Student: The target is a C_GCAxxG_C_C family probable redox protein from Denitrobacterium detoxificans: MNQPDIEKRVMHAHELHERGYNCAQSVACACADLVGFDEATAFKATEGLGGGLGGATETCGAILGGAVVLGYATSHGPRDPHTKLQTYRLTSQLAQRFKQKNTSTICEELKGLTGGPVLRSCPGCIEDALRMTLALLEDAPRP

The starting binder is a nanobody: DVQLQASGGGSVQAGGSLRLSCVASQNILRFLALGWYRQVPGSQRERVALIVVDRITYAGSVEGRFTISRDNAKNSIYLQMNNLKPEDSAVYYCRAFDSYDYWGQGTQVTVSS

Folding the sequences together gives this model.
Amino acid sequence: MNQPDIEKRVMHAHELHERGYNCAQSVACACADLVGFDEATAFKATEGLGGGLGGATETCGAILGGAVVLGYATSHGPRDPHTKLQTYRLTSQLAQRFKQKNTSTICEELKGLTGGPVLRSCPGCIEDALRMTLALLEDAPRP
Amino acid sequence: DVQLQASGGGSVQAGGSLRLSCVASQNILRFLALGWYRQVPGSQRERVALIVVDRITYAGSVEGRFTISRDNAKNSIYLQMNNLKPEDSAVYYCRAFDSYDYWGQGTQVTVSS
């Protein structure tokens, strides 16, 4: 994917977020057409992944939205349930790259809710996770 | 578009009590997190009490003495501070978070021995 197309998707994810999408919904829905994922279904499927699984103690929703995209892109579905390890290689790299950039993957740590500085804003987390997801999609095995 | 107005600070002797209030310009049910933080000059802000959805946590130094609460009808959160100590002296800030941070202007608490 060329740089102008990446920037369009980043802007779209931010527009979705401003309309009321959570971080997971913003990332997943901004990538949905790339992987043939119905956007309305992606929206509903990722709603529970926001807010650090609702209590801020868990993984950033933007990362989890990217993980959903990577899984949808690489999975062969239930009739061939043997693609999970190749999916895990991508989703573990997503989390690892995000952590290297932002120090943490945990919602409350990123947002400084338990004390300390804000490590990354929610729009920043969306942008970072989206860019990393798009990069990993280029390396993804095709089904 | 969210404003937080903090109040209730003041001077009190050790062992005394104060109640802080923070009024939001928006329905507080929209926020993922609501809390109180404090800062002394030269230090980082530290969490005092935090509500995330329905989960409440306190800093260890205030547990058992301070109580955070909310009144959804008044769009307000409170911090009841009992058995105050000189080390509780700080500027206290309320915070609301819903993907963006909103901070109150701060209210000074001074505890003298």
């Amino acid at each position: 994917m060329n740089q102008p197309d990446i920037e369009k998707r980043v802007m779209h994810a931010h527009e979705l977020h401003e309309r009321g999408y959570n971080c997971a919904q913003s990332v997943a829905c901004a990538c949905a057409d790339l992987v043939g994922f119905d956007e309305a279904t992606a929206f509903k499927a990722t709603e529970g992944l926001g807010g650090g699984l609702g209590g801020a103690t868990e993984t950033c929703g933007a990362i989890l939205g990217g993980a959903v995209v990577l899984g949808y892109a690489t999975s062969h579905g239930p009739r061939d349930p043997h693609t999970k390890l190749q999916t895990y290689r991508l989703t573990s790299q997503l989390a690892q790259r995000f952590k290297q950039k932002n120090t943490s993957t945990i919602c409350e740590e990123l947002k400084g809710l338990t004390g300390g500085p804000v490590l990354r804003s929610c729009p920043g987390c969306i942008e970072d996770a989206l860019r990393m997801t798009l990069a990993l999609l280029e390396d993804a095995p095709r089904p | 578009d969210v404003q937080l107005q903090a109040s209730g600070g003041g001077s009190v002797q050790a062992g005394g009590s104060l109640r802080l209030s923070c009024v939001a310009s928006q329905n507080i049910l929209r926020f993922l997190a609501l809390g109180w933080y404090r800062q002394v000059p030269g230090s980082q802000r530290e969490r005092v009490a935090l509500i995330v959805v329905d989960r409440i946590t306190y800093a260890g130094s205030v547990e058992g003495r301070f109580t955070i609460s909310r009144d959804n009808a008044k769009n307000s959160i409170y911090l009841q501070m009992n058995n105050l100590k000189p080390e509780d002296s700080a500027v206290y800030y309320c915070r609301a978070f819903d993907s963006y941070d909103y901070w109150g202007q701060g209210t000074q608490v001074t505890v003298s021995s």

Where do they meet?

Tutor: Both the complexes and the binding outcomes here are computed, not measured. Numbering is sequential along each chain, not an antibody scheme. The site includes the target's helical His17, Glu18, Glu108 and Lys111, a glycine-rich loop spanning Gly51 to Gly55, and another loop carrying Leu113.

Student: The first round changes binder Val52 to Ile, Ser99 to Asp and Tyr100 to Arg. On the target, the valine touches Gly55, the serine His17 and Cys122, and the tyrosine His17, Glu18 and Pro123. What happens?

Tutor: Predicted binding is reduced. Asp99 and Arg100 form hydrogen bonds, but Ile52 only grazes the target and the Pro123 contact disappears. Lost packing may outweigh the new bonds.

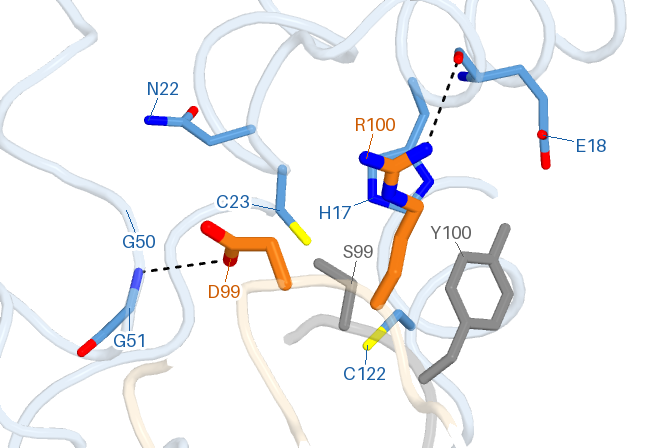
Ser99 to Asp and Tyr100 to Arg, old side chains gray and new orange, with target His17, Glu18 and Asn22 in blue. Only one of the repeated predictions is pictured each time, with dashes for its possible hydrogen bonds; a bond that most other predictions lack is treated as absent in the text.

Student: What about Arg95 to Ser in CDR3? The arginine hydrogen-bonds to the target backbone at Lys111 and Gly112.

Tutor: It underperforms in silico. Ser95 makes no lasting contact, probably being too short to reach.

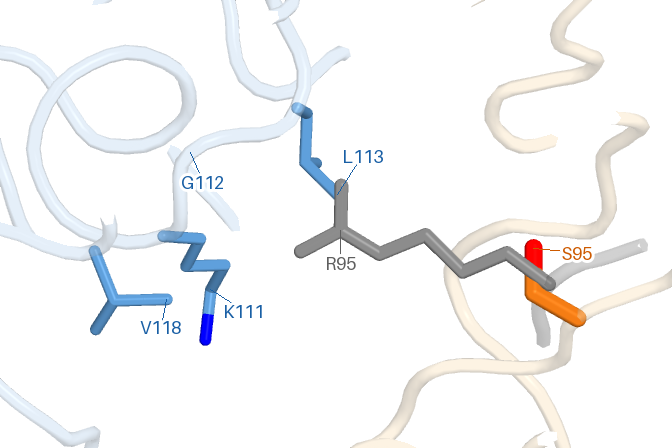
Arg95 to Ser near target Lys111 and Gly112.

Student: And Arg95 to Met, facing that same backbone?

Tutor: Also a predicted loss. Met95 merely brushes target Leu113, suggesting that length cannot replace arginine's hydrogen-bond donors.

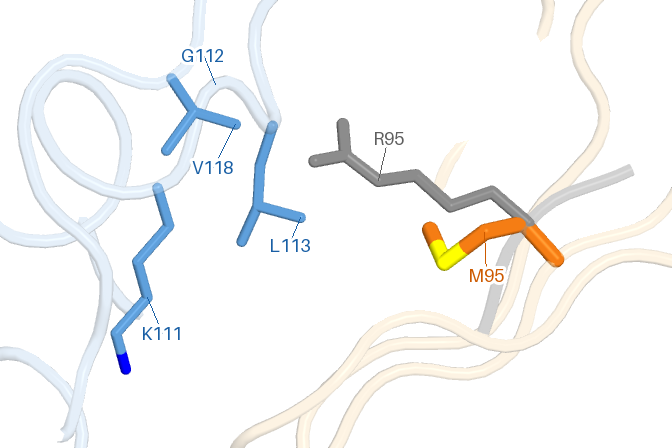
Arg95 to Met near target Lys111, Gly112 and Leu113.

Student: How do Ser99 to Gly and Tyr100 to Gln fare, replacing the partners of target His17 and Glu18?

Tutor: The pair is predicted to be deleterious. Gly99 hardly reaches target Cys122 and Gln100 finds no stable partner, which likely loosens the hold on that helix.

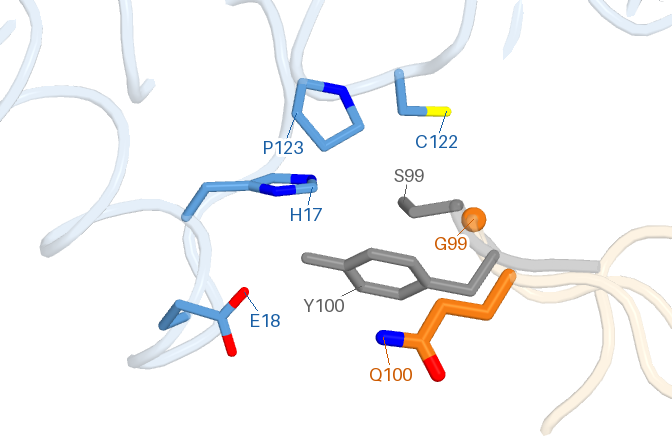
Ser99 to Gly and Tyr100 to Gln near target His17, Glu18 and Cys122.

Student: In CDR1, Leu32 rests against target Gly51. What does Leu32 to Val do?

Tutor: It brings a large predicted loss. Val32 just skims target Gly54, and binder Phe97 loses target Leu113. Valine seems too short for this gap.

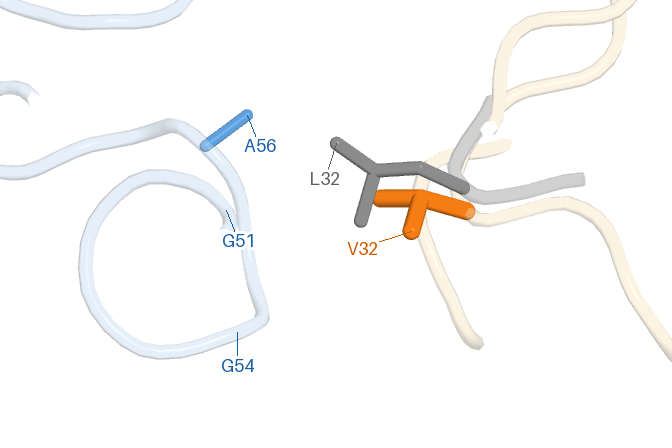
Leu32 to Val near target Gly51 and Gly54.

Student: What about Val52 to Asp with Phe97 to Trp? The valine touches target Gly55, the phenylalanine target Lys111, Leu113 and Cys122.

Tutor: Predicted binding falls sharply. The modelled complex is too uncertain for contacts to explain why.

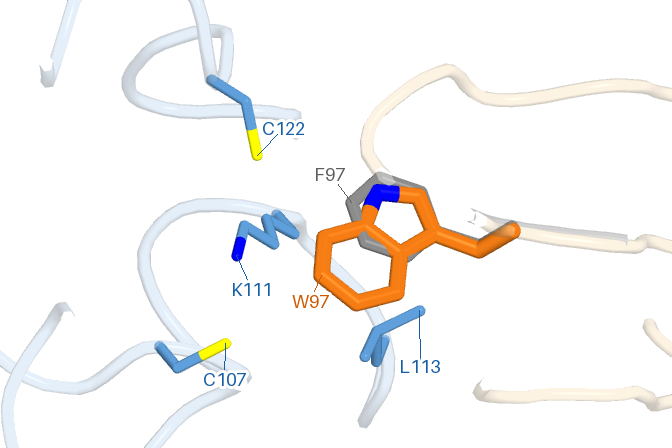
Phe97 to Trp, overlaid on the earlier design's pose, near target Lys111, Leu113 and Cys122.

Student: Next come Leu32 to Gln, Phe97 to His and Ser99 to Arg, where the old contacts include target Gly51, Lys111 and His17, respectively.

Tutor: This outperforms the start in silico and becomes the working design. Gln32 hydrogen-bonds to target Lys111 and the backbone of Gly51 and Gly54. His97 lies against target Lys111, and Arg99 bonds to target His17's backbone. Glycines leave backbone accessible, which plausibly suits glutamine's amide, though the three changes share the credit.

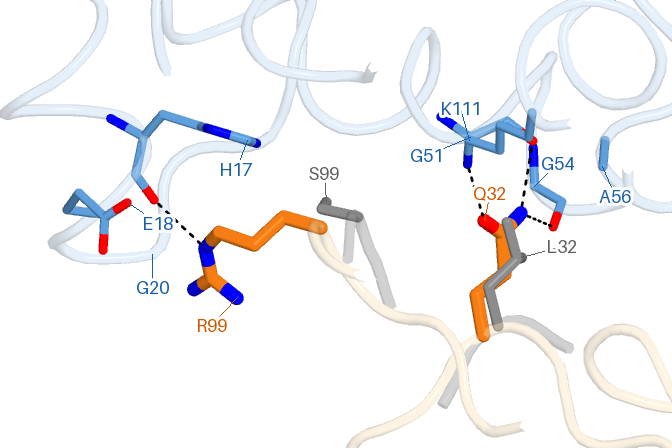
Leu32 to Gln and Ser99 to Arg near target His17, Gly51, Gly54 and Lys111.

Student: From there, what of Val52 to Phe and Tyr100 to Arg, now touching target Gly55 and Glu18?

Tutor: Predicted binding is greatly reduced. Phe52 spreads over the glycine-rich loop and Arg100 forms a salt bridge with target Glu18, but binder Gln32 loses its hydrogen bonds. The bulky ring may crowd it out.

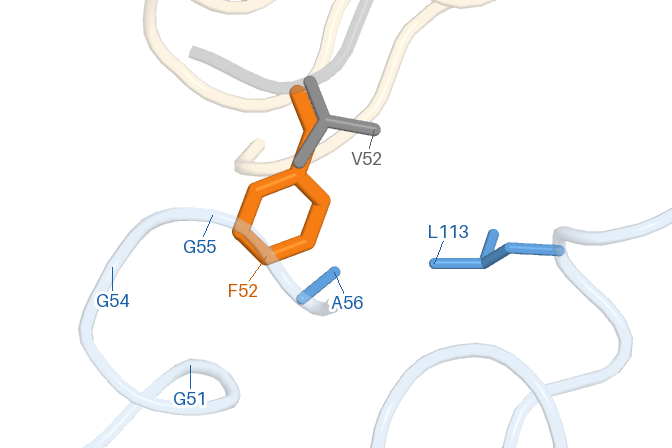
Val52 to Phe near target Gly51, Gly54, Gly55 and Leu113.

Student: Binder Arg99 both touches target His17 and bonds to its backbone. What about Arg99 to Leu?

Tutor: That is a predicted loss. Leucine keeps the packing, so the missing hydrogen bond is the likely cost.

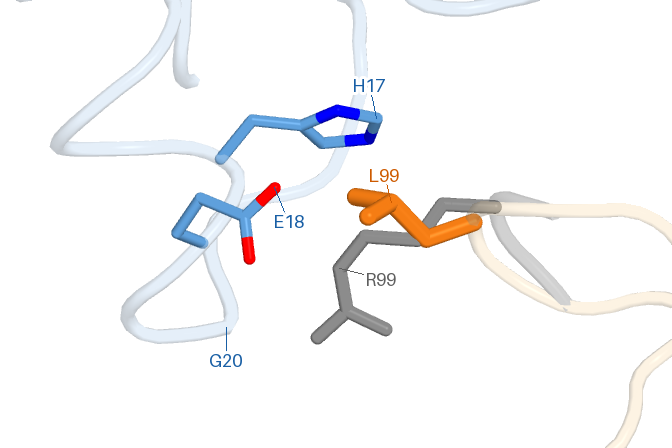
Arg99 to Leu near target His17 and Glu18.

Student: And Arg99 to Lys, at the same contact?

Tutor: Predicted binding is essentially unchanged, so Arg99 stays. Lysine bonds to the backbone of target His17 and Glu18; one long donor apparently substitutes for another.

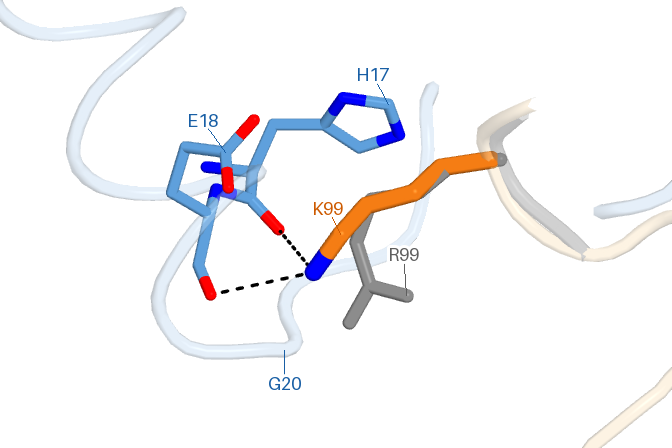
Arg99 to Lys near target His17 and Glu18.

Student: How about Gln32 to Arg with Arg55 to Thr? The glutamine bridges the target's glycine-rich loop and Lys111, while CDR2's arginine bonds to target Gly55 and pairs with Glu108.

Tutor: They underperform badly in silico. Arg32 loses the bridging bonds and puts positive charge beside target Lys111, while Thr55 falls out of contact. Repulsion and the lost salt bridge could both contribute.

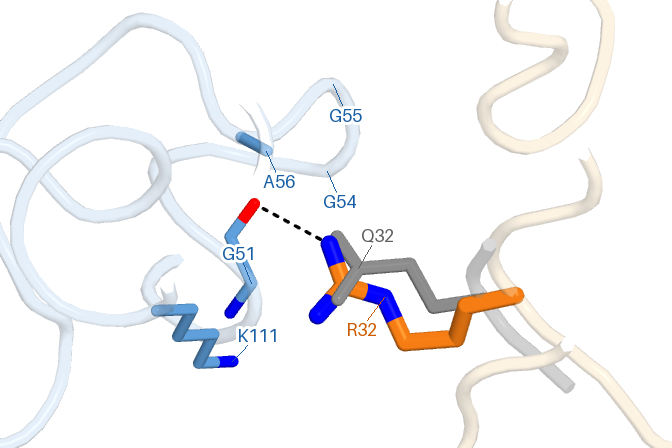
Gln32 to Arg near target Gly51 and Lys111.

Student: What does Arg99 to Trp do, in place of the bond to target His17?

Tutor: It is predicted to be deleterious. The ring touches target His17, Tyr21, Asn22, Cys23 and Cys122, but wider packing apparently cannot repay the lost hydrogen bond.

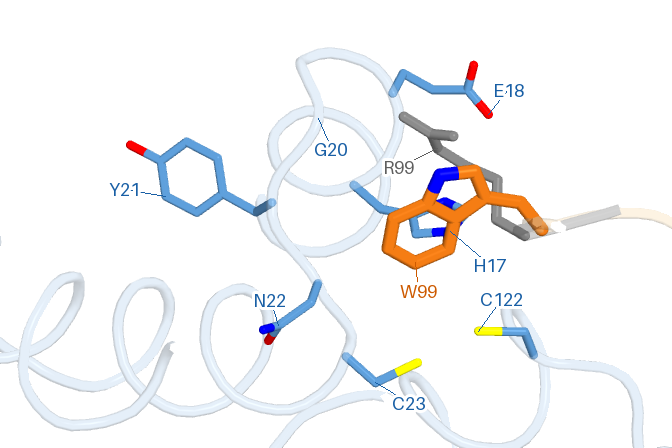
Arg99 to Trp near target His17, Tyr21, Asn22 and Cys122.

Student: Binder His97 leans on target Lys111. What about His97 to Asn?

Tutor: Predicted binding is improved, and Asn97 joins the working design. It hydrogen-bonds to target Lys111 and touches Leu113, while binder Asp98's backbone also bonds to that lysine. The compact amide probably helps place oxygens around the positive charge.

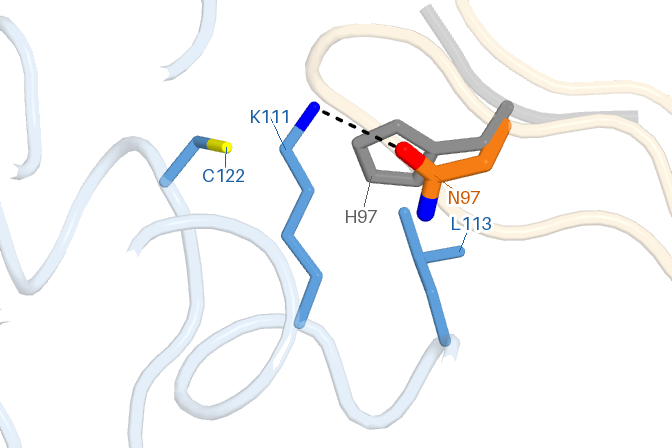
His97 to Asn near target Lys111 and Leu113.

Student: And Tyr100 to Ser with Asp101 to Gly? The tyrosine contacts target Glu18 and Pro123; the aspartate grazes target Val118.

Tutor: The pair underperforms in silico. Neither new residue holds a contact, and binder Asn97 and Asp98 lose their bonds to target Lys111. The ring may help brace CDR3.

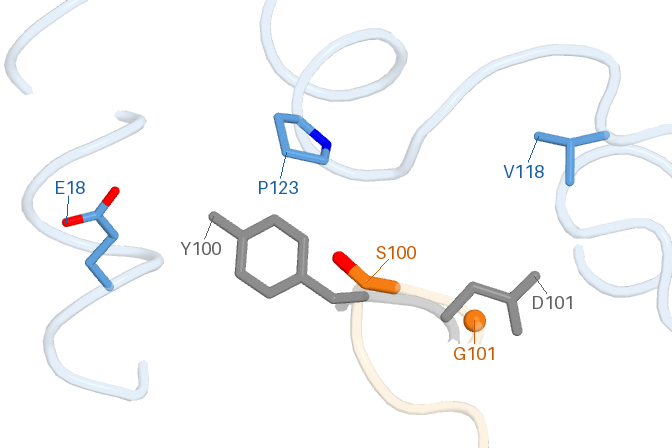
Tyr100 to Ser and Asp101 to Gly near target Glu18, Val118 and Pro123.

Student: What about Leu50 to Trp, Val53 to Ile and Arg99 to Gly? On the target, the old residues touch Leu113, Gly54 (faintly) and His17.

Tutor: The predicted loss is large. Trp50 still meets target Leu113, but Ile53 and Gly99 make only glancing contacts, and binder Tyr37 and Asn97 lose their hydrogen bonds. Crowding by tryptophan or a floppier CDR3 might be responsible.

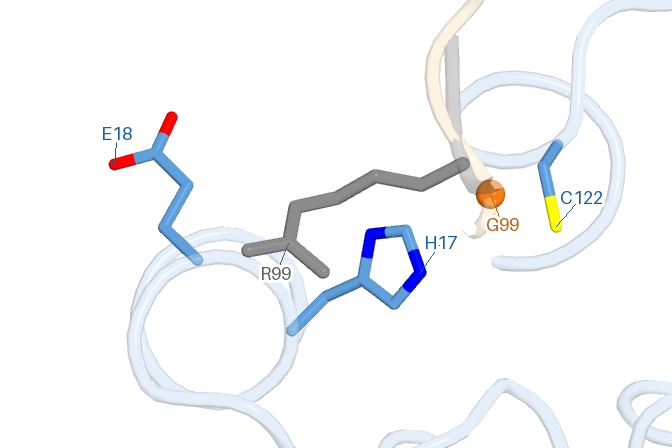
Arg99 to Gly near target His17 and Cys122.

Student: Next are Gln32 to Leu, Asn97 to Phe and Asp98 to Asn. All three old residues bond to target Lys111.

Tutor: Predicted binding drops steeply. Leu32 and Phe97 recover their starting contacts and Asn98 brushes target Cys122, but their bonds to the lysine and the glycine-rich loop vanish. This patch appears to prefer polar partners.

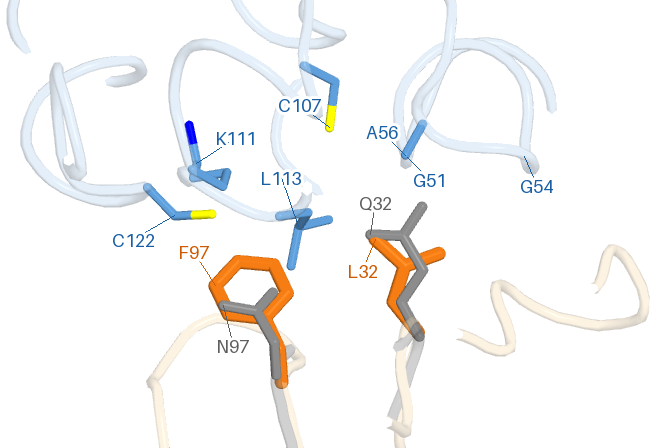
Gln32 to Leu and Asn97 to Phe near target Gly51, Lys111 and Leu113.

Student: And Arg99 to Asn with Tyr100 to Phe? The arginine now only rests on target His17, while the tyrosine bonds to target Glu18 and touches Pro123.

Tutor: They bring a predicted gain, and both are kept. Asn99 hydrogen-bonds to target His17's side chain and the backbone of His17 and Tyr21. Phe100 lies against target Glu18 and Pro123. The amide's bonds may outweigh the lost hydroxyl, though neither change is tested alone.

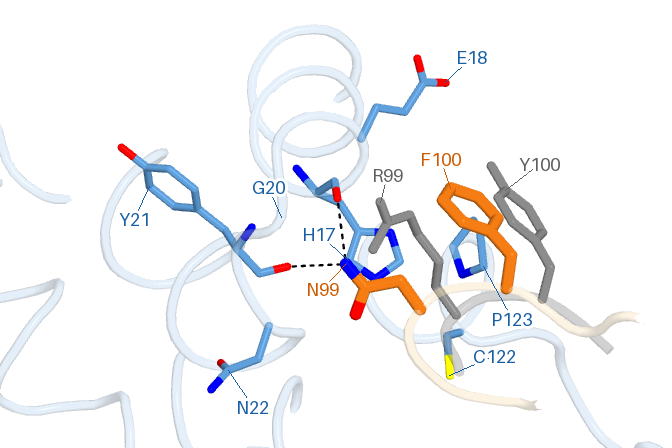
Arg99 to Asn and Tyr100 to Phe near target His17, Glu18, Tyr21 and Pro123.

Student: Which design is best overall?

Tutor: The one carrying Leu32 to Gln, Phe97 to Asn, Ser99 to Asn and Tyr100 to Phe. It far outperforms the start in silico, with a confidently modelled interface: DVQLQASGGGSVQAGGSLRLSCVASQNILRFQALGWYRQVPGSQRERVALIVVDRITYAGSVEGRFTISRDNAKNSIYLQMNNLKPEDSAVYYCRANDNFDYWGQGTQVTVSS

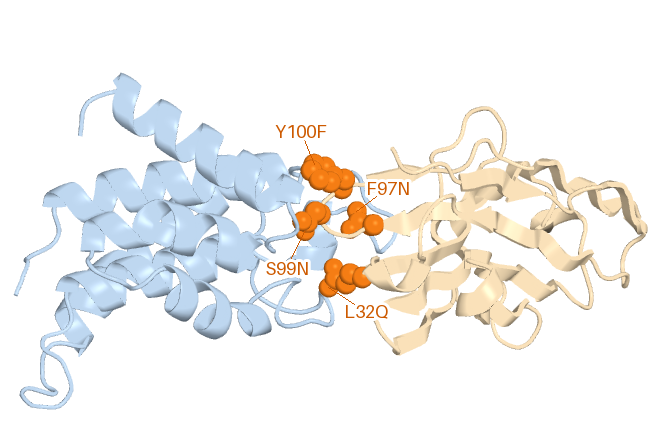
The final complex, target pale blue and binder pale orange, with side chains that differ from the start as orange spheres.

Student: So what does this target want from a binder?

Tutor: The predictions favor well-placed hydrogen bonds, many to target backbone. Amides at binder positions 32 and 97 engage target Lys111, with Gln32 also reaching the glycine-rich loop. Position 99 suits a polar donor facing target His17, and position 100 an aromatic ring against target Pro123. Binder Arg95 anchors the target backbone, and Arg55 pairs with target Glu108. Binder Ala33 and Leu50 flank target Leu113, whose backbone bonds to framework Tyr37.

The predictions disfavor removing the donors at 95, valine at 32, and leucine or tryptophan at 99. With less certainty, because those changes come in combinations, they also disfavor bulky rings at 50 or 52, losing the ring at 100, and positive charge at 32 beside target Lys111.